Reading a nanobody interface on a bacterial peroxiredoxin

The nanobody covers a surface made mostly of loops, with a little helix, on its target, a bacterial thioredoxin-dependent peroxiredoxin.

Target sequence: MSSCSLLSDEVNLAEGQAAPNFTLQDQDGTEHTLSSYRGKKVVIYFYPKDDTPGCTKEACGIRDAYDDFVDQDIVVFGISYDGAEAHQSFIKKYNLPFNLLSDSDKSISRLYGTEGTFFPMRKTFLIDESGTIKKIYSKVSVVGHGHEILRDFSISK

Starting nanobody: QLQLVESGGGLVQAGGSMRLSCAASGSVIDSPSGWHRQAPGKQRELVAATYKDKTYYDDSVKGRFTISRDNTKNTVYLQMNSLKVEDTAVYYCARLVMGEYYDETYWGQGTQVTVSS

The predicted pose of the binder on its target:
Amino acid sequence: MSSCSLLSDEVNLAEGQAAPNFTLQDQDGTEHTLSSYRGKKVVIYFYPKDDTPGCTKEACGIRDAYDDFVDQDIVVFGISYDGAEAHQSFIKKYNLPFNLLSDSDKSISRLYGTEGTFFPMRKTFLIDESGTIKKIYSKVSVVGHGHEILRDFSISK
Amino acid sequence: QLQLVESGGGLVQAGGSMRLSCAASGSVIDSPSGWHRQAPGKQRELVAATYKDKTYYDDSVKGRFTISRDNTKNTVYLQMNSLKVEDTAVYYCARLVMGEYYDETYWGQGTQVTVSS
Repeated sequence: MSSCSLLSDEVNLAEGQAAPNFTLQDQDGTEHTLSSYRGKKVVIYFYPKDDTPGCTKEACGIRDAYDDFVDQDIVVFGISYDGAEAHQSFIKKYNLPFNLLSDSDKSISRLYGTEGTFFPMRKTFLIDESGTIKKIYSKVSVVGHGHEILRDFSISK
Repeated sequence: QLQLVESGGGLVQAGGSMRLSCAASGSVIDSPSGWHRQAPGKQRELVAATYKDKTYYDDSVKGRFTISRDNTKNTVYLQMNSLKVEDTAVYYCARLVMGEYYDETYWGQGTQVTVSS
């Protein structure tokens, strides 16, 4: 840890910090800019790769709880290195009701400190209505993550 | 536990070729596999990866390096052609196992590649 300090050569965002802004395209080529979602709660969840067992469990868990996300006006974005075509297939195959964003040049994963061995690390960022990071899940269990997010947003109220 | 053993490194003249091998112990799984390298004083960087029918190459090695896999031998290869002094690094084989609950990366021990002018 001391020879490879997290403070010296890693990007480490902190709860209470403004979430770094970005613009990425979704599965349909539509651009999404984070700062345009001020006034709403935003979930950004980085994940390794479309249509893999863990990523499918994570996405489906959020899908299965999605009525509650809509009821609380929470916007959900999944981010991976996959392109729009792979995202479309993943969404269609599992009936995902939220947008998936393509970070194909890895710039946003670097900005958020989620660049992993081959793919983004599985990390989730809860962003409040002012654009401030409320909660960071640095190590995500793919089972029950949707309910975990809803609970943690509710506690702030 | 999954173990990864690299072989094939060593000293080579610029313009030469070398093939690295990474044999996995235990189960063969359809998981992302590839090679990172770390040059002196630099951060470890992804060089090449393969998953299913897709490959990735860093721009600095495109057209010179080729990753391949032999599933019958549980082995991933990196063919390195037209080597440059800048390719000098410790090369690490890696495999990402994406589990139901957590992802886990397995690393090889590293093999030195030295390209002399």

Numbering runs sequentially along each chain and follows no antibody scheme. All structures and binding outcomes here are computed, and none is measured. Each mutant is built on and compared with the incumbent, the best design so far. The first incumbent, the starting nanobody, cannot be placed reliably on the target.

Would Met98→Tyr and Gly99→Asn, in the binder's third recognition loop (CDR3), leave binding unaffected? Result: No, predicted binding drops. Both add bulk, but without a trustworthy pose, no contact explains the loss.

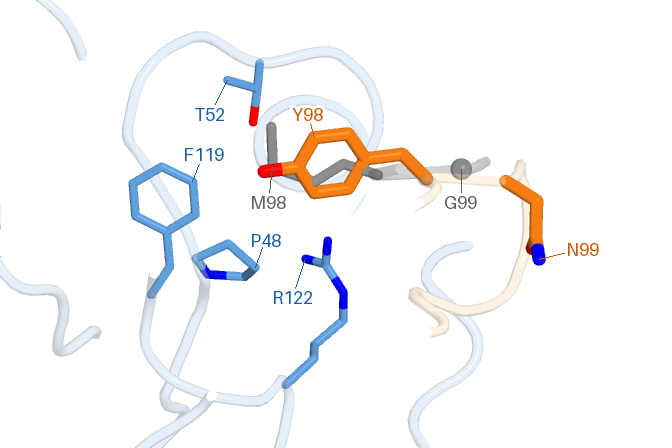
Met98→Tyr and Gly99→Asn, with old side chains in gray, new ones in orange, and target Pro48, Thr52, Phe119 and Arg122 in blue. Dashes in these pictures mark polar contacts in a single prediction; a bond that most other predictions lack is treated as absent in the text.

Does the binder attach better after Glu100→Asp in CDR3? Result: No, it is predicted to attach about as before. The side chain shortens but stays negative, and the pose remains uncertain.

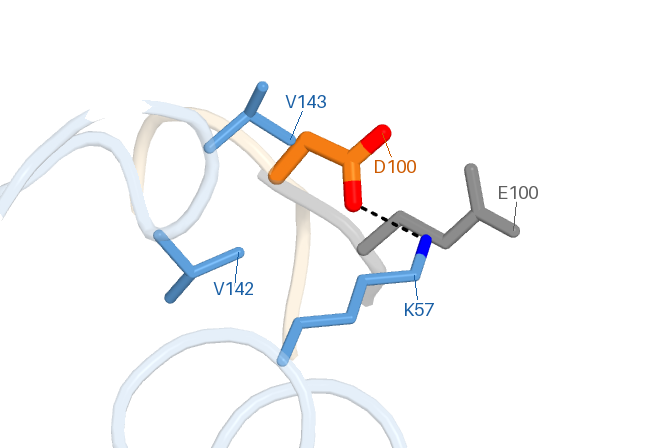
Glu100→Asp with target Lys57, Val142 and Val143.

What is the binding consequence of Arg95→Trp in CDR3? Result: Essentially unaltered predicted binding. Trading a positive charge for a large aromatic ring does not settle the pose.

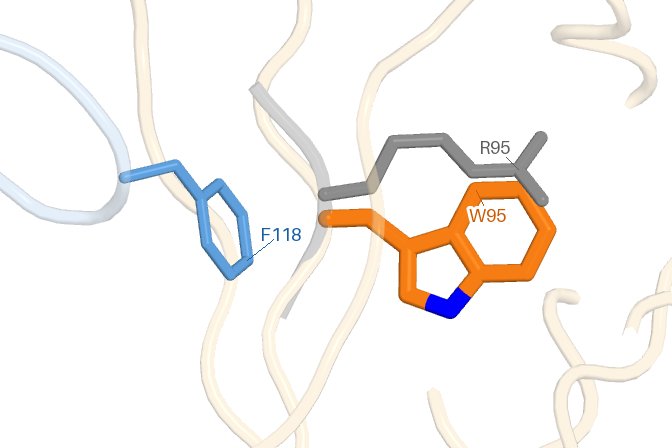
Arg95→Trp with target Phe118.

What happens with Tyr51→Arg in CDR2 and Asp103→Gly in CDR3? Result: Modelled binding gets weaker. The binder loses a ring and a negative charge together, so neither can be blamed alone.

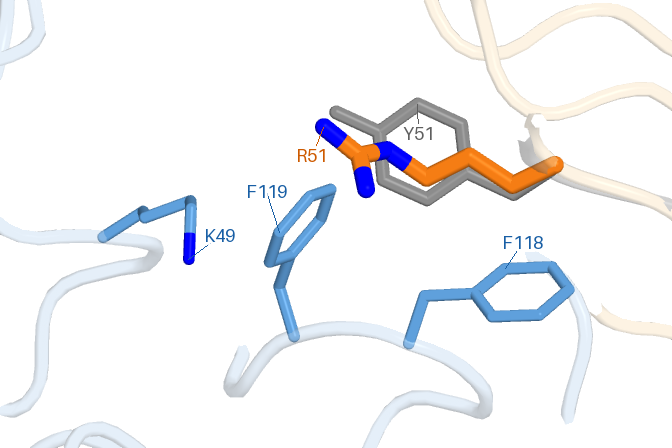
Tyr51→Arg with target Lys49, Phe118 and Phe119, the old binder overlaid on the new pose.

Is binding enhanced by Ala94→Tyr, Glu100→Phe and Asp103→Tyr? Result: No, it is predicted to diminish. CDR3 gains three rings and loses two acids, with no dependable contacts to interpret.

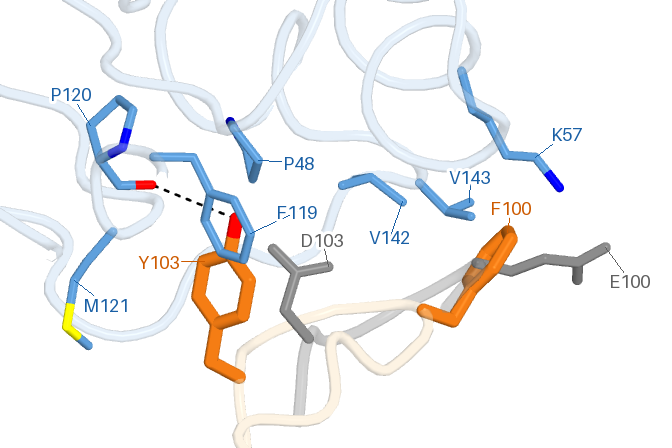
Asp103→Tyr and Glu100→Phe with target residues including Lys57, Phe119 and Met121.

How does Tyr102→Gln in CDR3 affect recognition of the target? Result: Computed recognition looks essentially the same. The ring seems dispensable in this still unplaced binder.

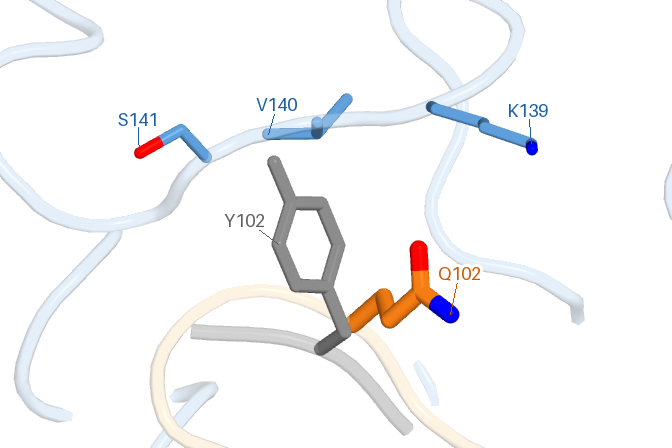
Tyr102→Gln with target Lys139, Val140 and Ser141.

Is it true that Ser33→Leu in CDR1, with Arg95→Ile and Met98→Gln, leaves binding unaffected? Result: No, binding is expected to drop. The pose is unresolved, and so is the cause.

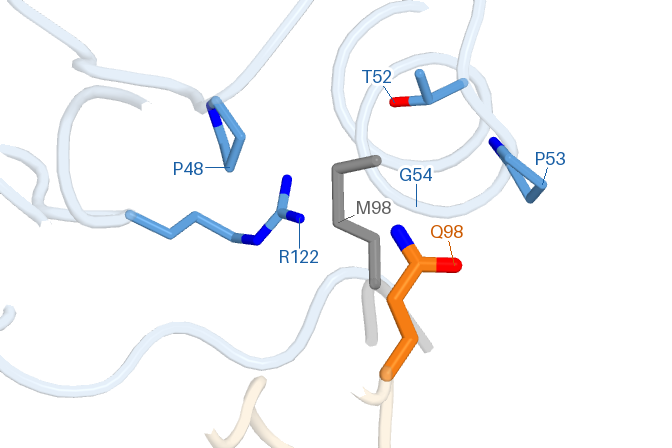
Met98→Gln with target Pro48, Thr52, Pro53, Gly54 and Arg122.

After Glu100→Arg and Tyr102→Arg, does the binder attach better? Result: No, it attaches less well in the model. Added positive charge may suit this lysine- and arginine-bearing surface poorly, though no reliable pose supports that inference.

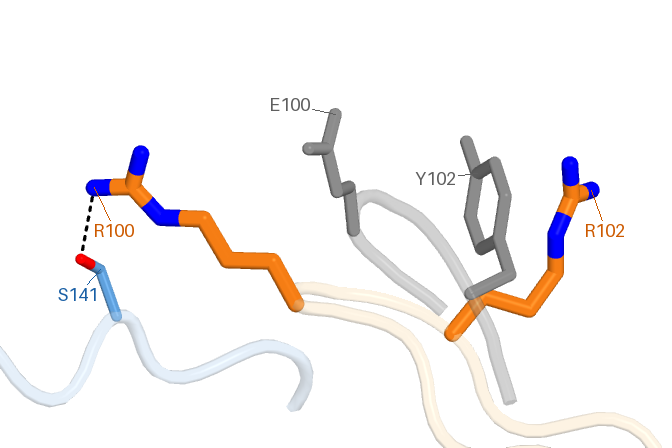
Tyr102→Arg and Glu100→Arg with target Ser141, the old binder overlaid on the new pose.

What does Lys52→Gly in CDR2 mean for binding? Result: Predicted binding is about the same. The glycine makes no consistent contact with the target.

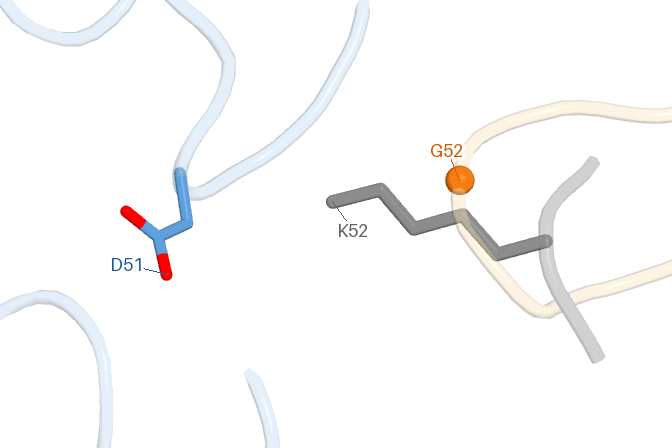
Lys52→Gly with target Asp51.

What happens if we go with Tyr51→Ile and Met98→Leu? Result: Predicted binding weakens. Both replacements are hydrophobic, so shape may matter, but there are no firm contacts to check.

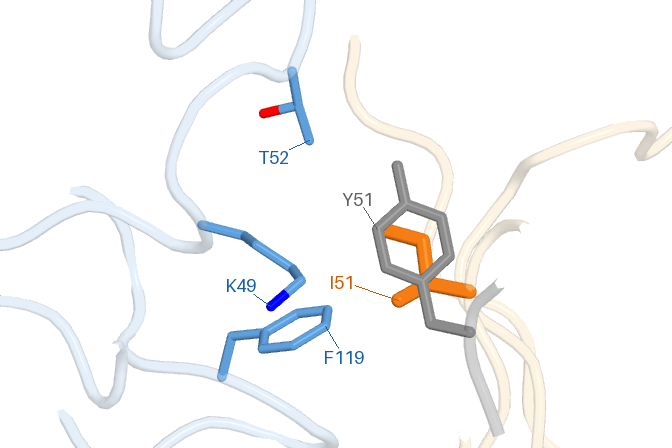
Tyr51→Ile with target Lys49, Thr52 and Phe119.

Does Tyr102→Gly enhance binding? Result: Yes, predicted binding is enhanced, and this mutant becomes the incumbent. The binder can now be placed, with Gly102 just grazing target Val140. So faint a contact explains little. Since glutamine here made no difference, glycine's backbone freedom may be what helps.

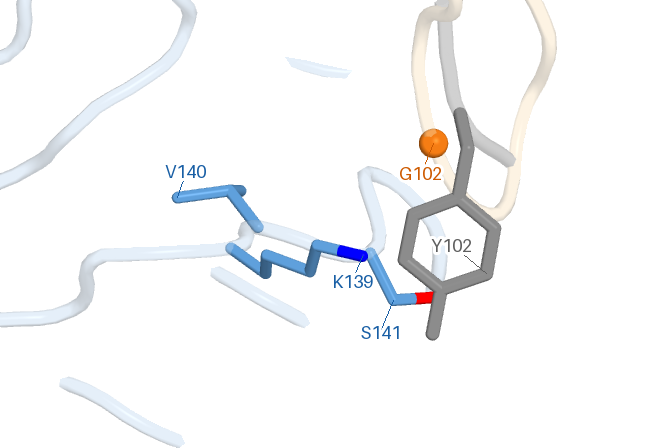
Tyr102→Gly with target Lys139, Val140 and Ser141.

How do Lys52→Pro, Arg95→Phe and Asp103→Leu affect recognition? Result: Predicted recognition suffers greatly, and the pose becomes uncertain. In the incumbent, Lys52 brushes target Asp51 and Thr52, Arg95 brushes target Phe118, and Asp103 forms a salt bridge with target Arg122. Leucine cannot keep that charge pair, which is a plausible cause, although proline could also distort CDR2.

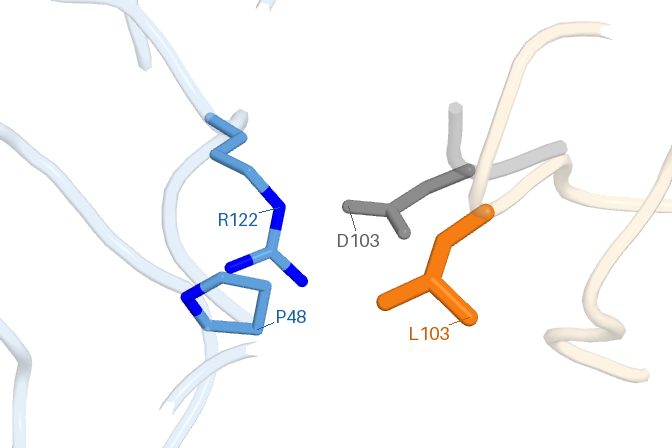
Asp103→Leu with target Pro48 and Arg122, the mutant overlaid on the earlier design's pose.

Would Tyr101→Lys in CDR3 leave binding unaffected? Result: No, computed binding drops. The tyrosine lightly meets target Val140, Ser141 and Val143, while with lysine the binder has no dependable placement. The ring may help steady this incumbent's loop.

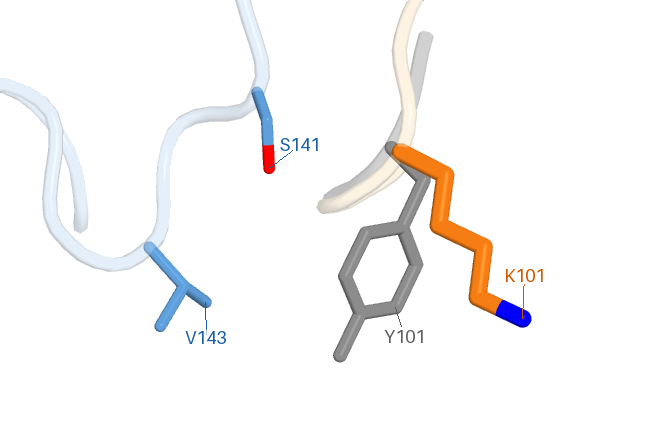
Tyr101→Lys with target Ser141 and Val143.

Does the binder attach better after Glu104→Leu in CDR3? Result: Yes, it is predicted to attach better, and Leu104 joins Gly102 in the incumbent. The glutamate has no lasting contact, and leucine only skims target Lys139, but the pose shifts. Binder Leu46 now rests against target Cys4 and Ser5, and binder Tyr51 against target Phe118. Meanwhile binder Pro32 leaves Phe118, and binder His36 loses its packing and hydrogen bond with target Thr117. The gain probably comes from this rearrangement.

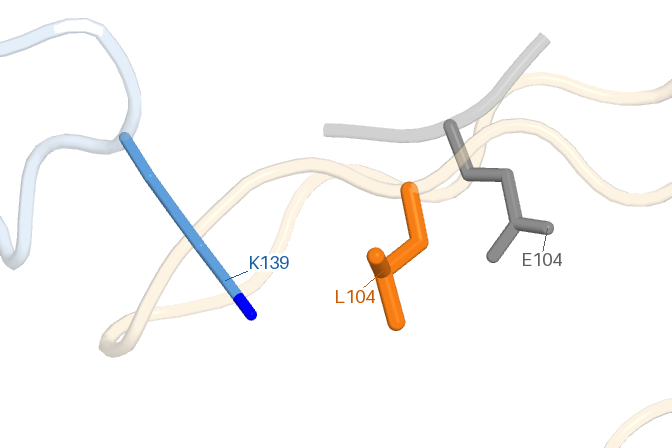
Glu104→Leu with target Lys139.

What is the consequence of Tyr101→Lys on this incumbent? Result: Essentially unaltered predicted binding, so the incumbent stays. Lysine keeps the tyrosine's faint contacts with target Val140 and Ser141, though not Lys139, and binder Thr105 parts from target Leu7. The mutation's earlier cost evidently depends on the surrounding design.

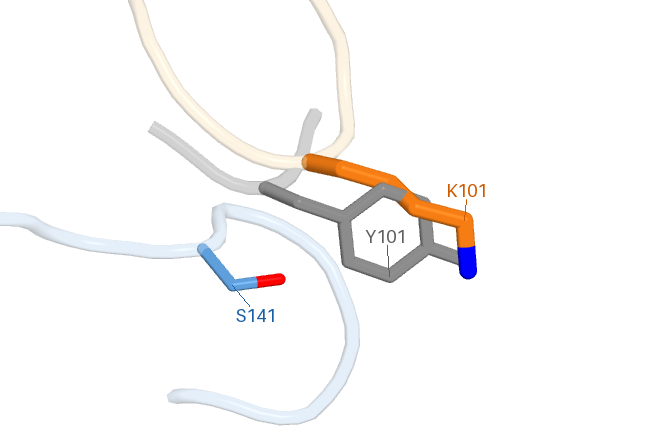
Tyr101→Lys with target Ser141.

What happens with Pro32→Leu and Gly34→Val in CDR1, together with Tyr101→Lys? Result: Modelled binding improves, and all three are carried forward. Where proline meets only target Phe119, Leu32 lies against Leu6, Phe118 and Phe119. Val34 turns a glancing contact with target Leu6 into real packing, while Lys101 only grazes target Val142.

The pose shifts too. Binder Asp30 reaches target Thr52 and Pro53, and binder Lys52 reaches target Lys49. Binder Leu96 leaves target Leu7, and binder Glu100 loses its salt bridge to target Lys57. Because Tyr101→Lys alone is neutral here, fuller hydrophobic packing by the CDR1 pair is the likelier explanation, though their shares cannot be separated.

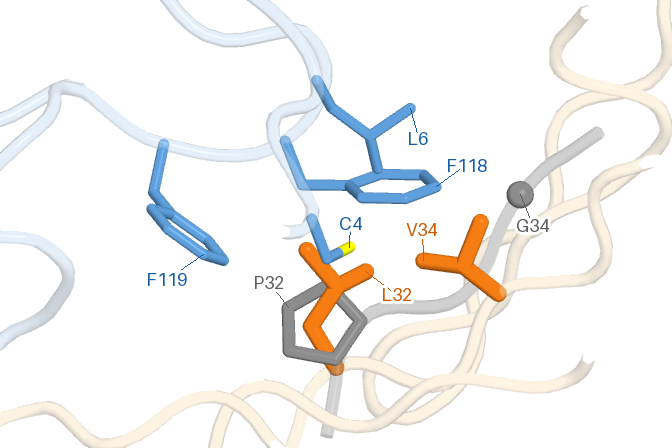
Pro32→Leu and Gly34→Val with target Cys4, Leu6, Phe118 and Phe119.

Is binding enhanced by Glu100→Tyr and Gly102→Tyr? Result: Yes, predicted binding is enhanced, and both enter the incumbent. Position 100 exchanges contact with target Pro53 for a hydrogen bond from its backbone to target Lys57. Tyr102 lies along target Lys139, Val140 and Ser141, whereas glycine hardly reaches Val142. Binder Gly99 also bonds to Lys57 through its backbone, binder Ile29 and Lys101 meet target Pro53 and Ser141 respectively, and binder Asp30 leaves target Thr52. Tyr102 is the starting residue restored, and the altered pose may now accommodate its ring, but neither mutation is tested alone.

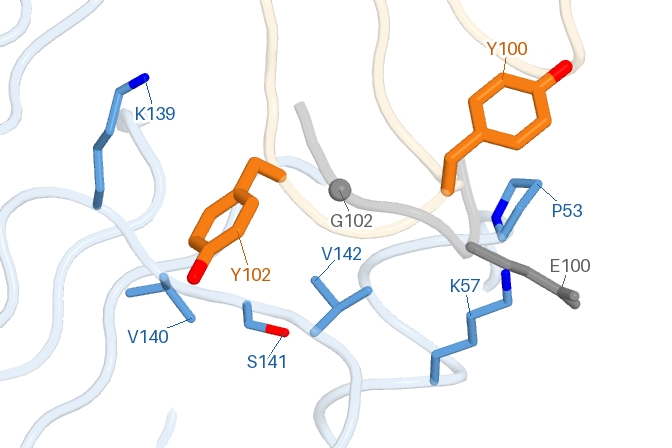
Glu100→Tyr and Gly102→Tyr with target Pro53, Lys57 and Lys139 through Val142.

What effect does Tyr51→Phe have on recognition? Result: Predicted recognition suffers greatly, and tyrosine stays. Either ring sits against target Phe118 and Phe119. Without the hydroxyl, however, binder Ile29 and Asp30 lose target Pro53, and binder Lys52 loses target Lys49. The hydroxyl may help position these loops, but its direct contacts do not explain so large a loss.

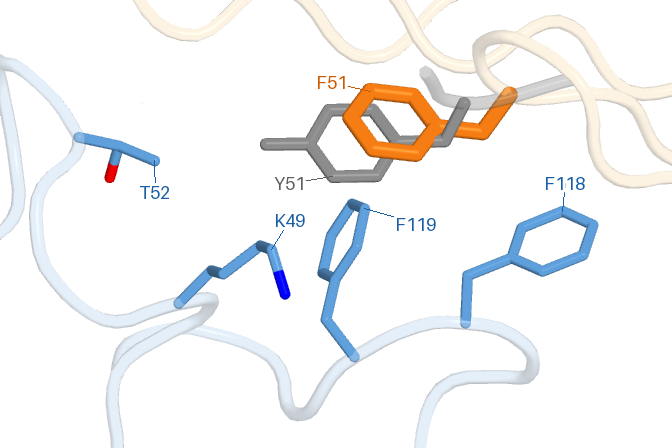
Tyr51→Phe with target Lys49, Thr52, Phe118 and Phe119.

The best design overall carries Pro32→Leu, Gly34→Val, Glu100→Tyr, Tyr101→Lys and Glu104→Leu. It has a confidently modelled interface and is predicted to bind far better than the start.

Final sequence: QLQLVESGGGLVQAGGSMRLSCAASGSVIDSLSVWHRQAPGKQRELVAATYKDKTYYDDSVKGRFTISRDNTKNTVYLQMNSLKVEDTAVYYCARLVMGYKYDLTYWGQGTQVTVSS

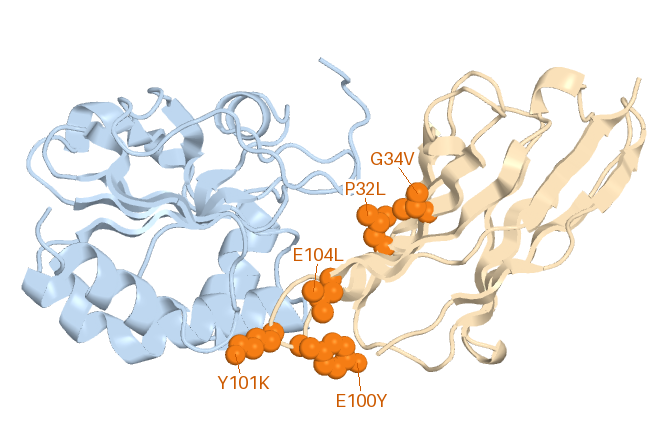
The final complex, with the target in pale blue, the binder in pale orange, and side chains that differ from the start as orange spheres.

Against this target, the predictions favor hydrophobic and aromatic cover for its Phe118 and Phe119, supplied by binder Leu32, Ala49, Tyr51, Tyr56, Leu96 and Met98. Around that core, binder Ile29 and Asp30 meet target Pro53, binder Lys52 meets target Lys49, and the ring of binder Tyr102 covers target Lys139 through Ser141.

They also favor polar anchors in CDR3: an acid at 103 for target Arg122, and backbone hydrogen bonds from 99 and 100 to target Lys57 and from 101 to target Val142. At 104, leucine is preferred to glutamate despite little direct contact, while the preferences at 101 and 102 depend on the rest of the design.

The clearest change to avoid is removing the hydroxyl of binder Tyr51. Replacing binder Met98 or Asp103, or putting arginines at both 100 and 102, also accompanies weaker predicted binding, although that evidence comes only from combined mutations.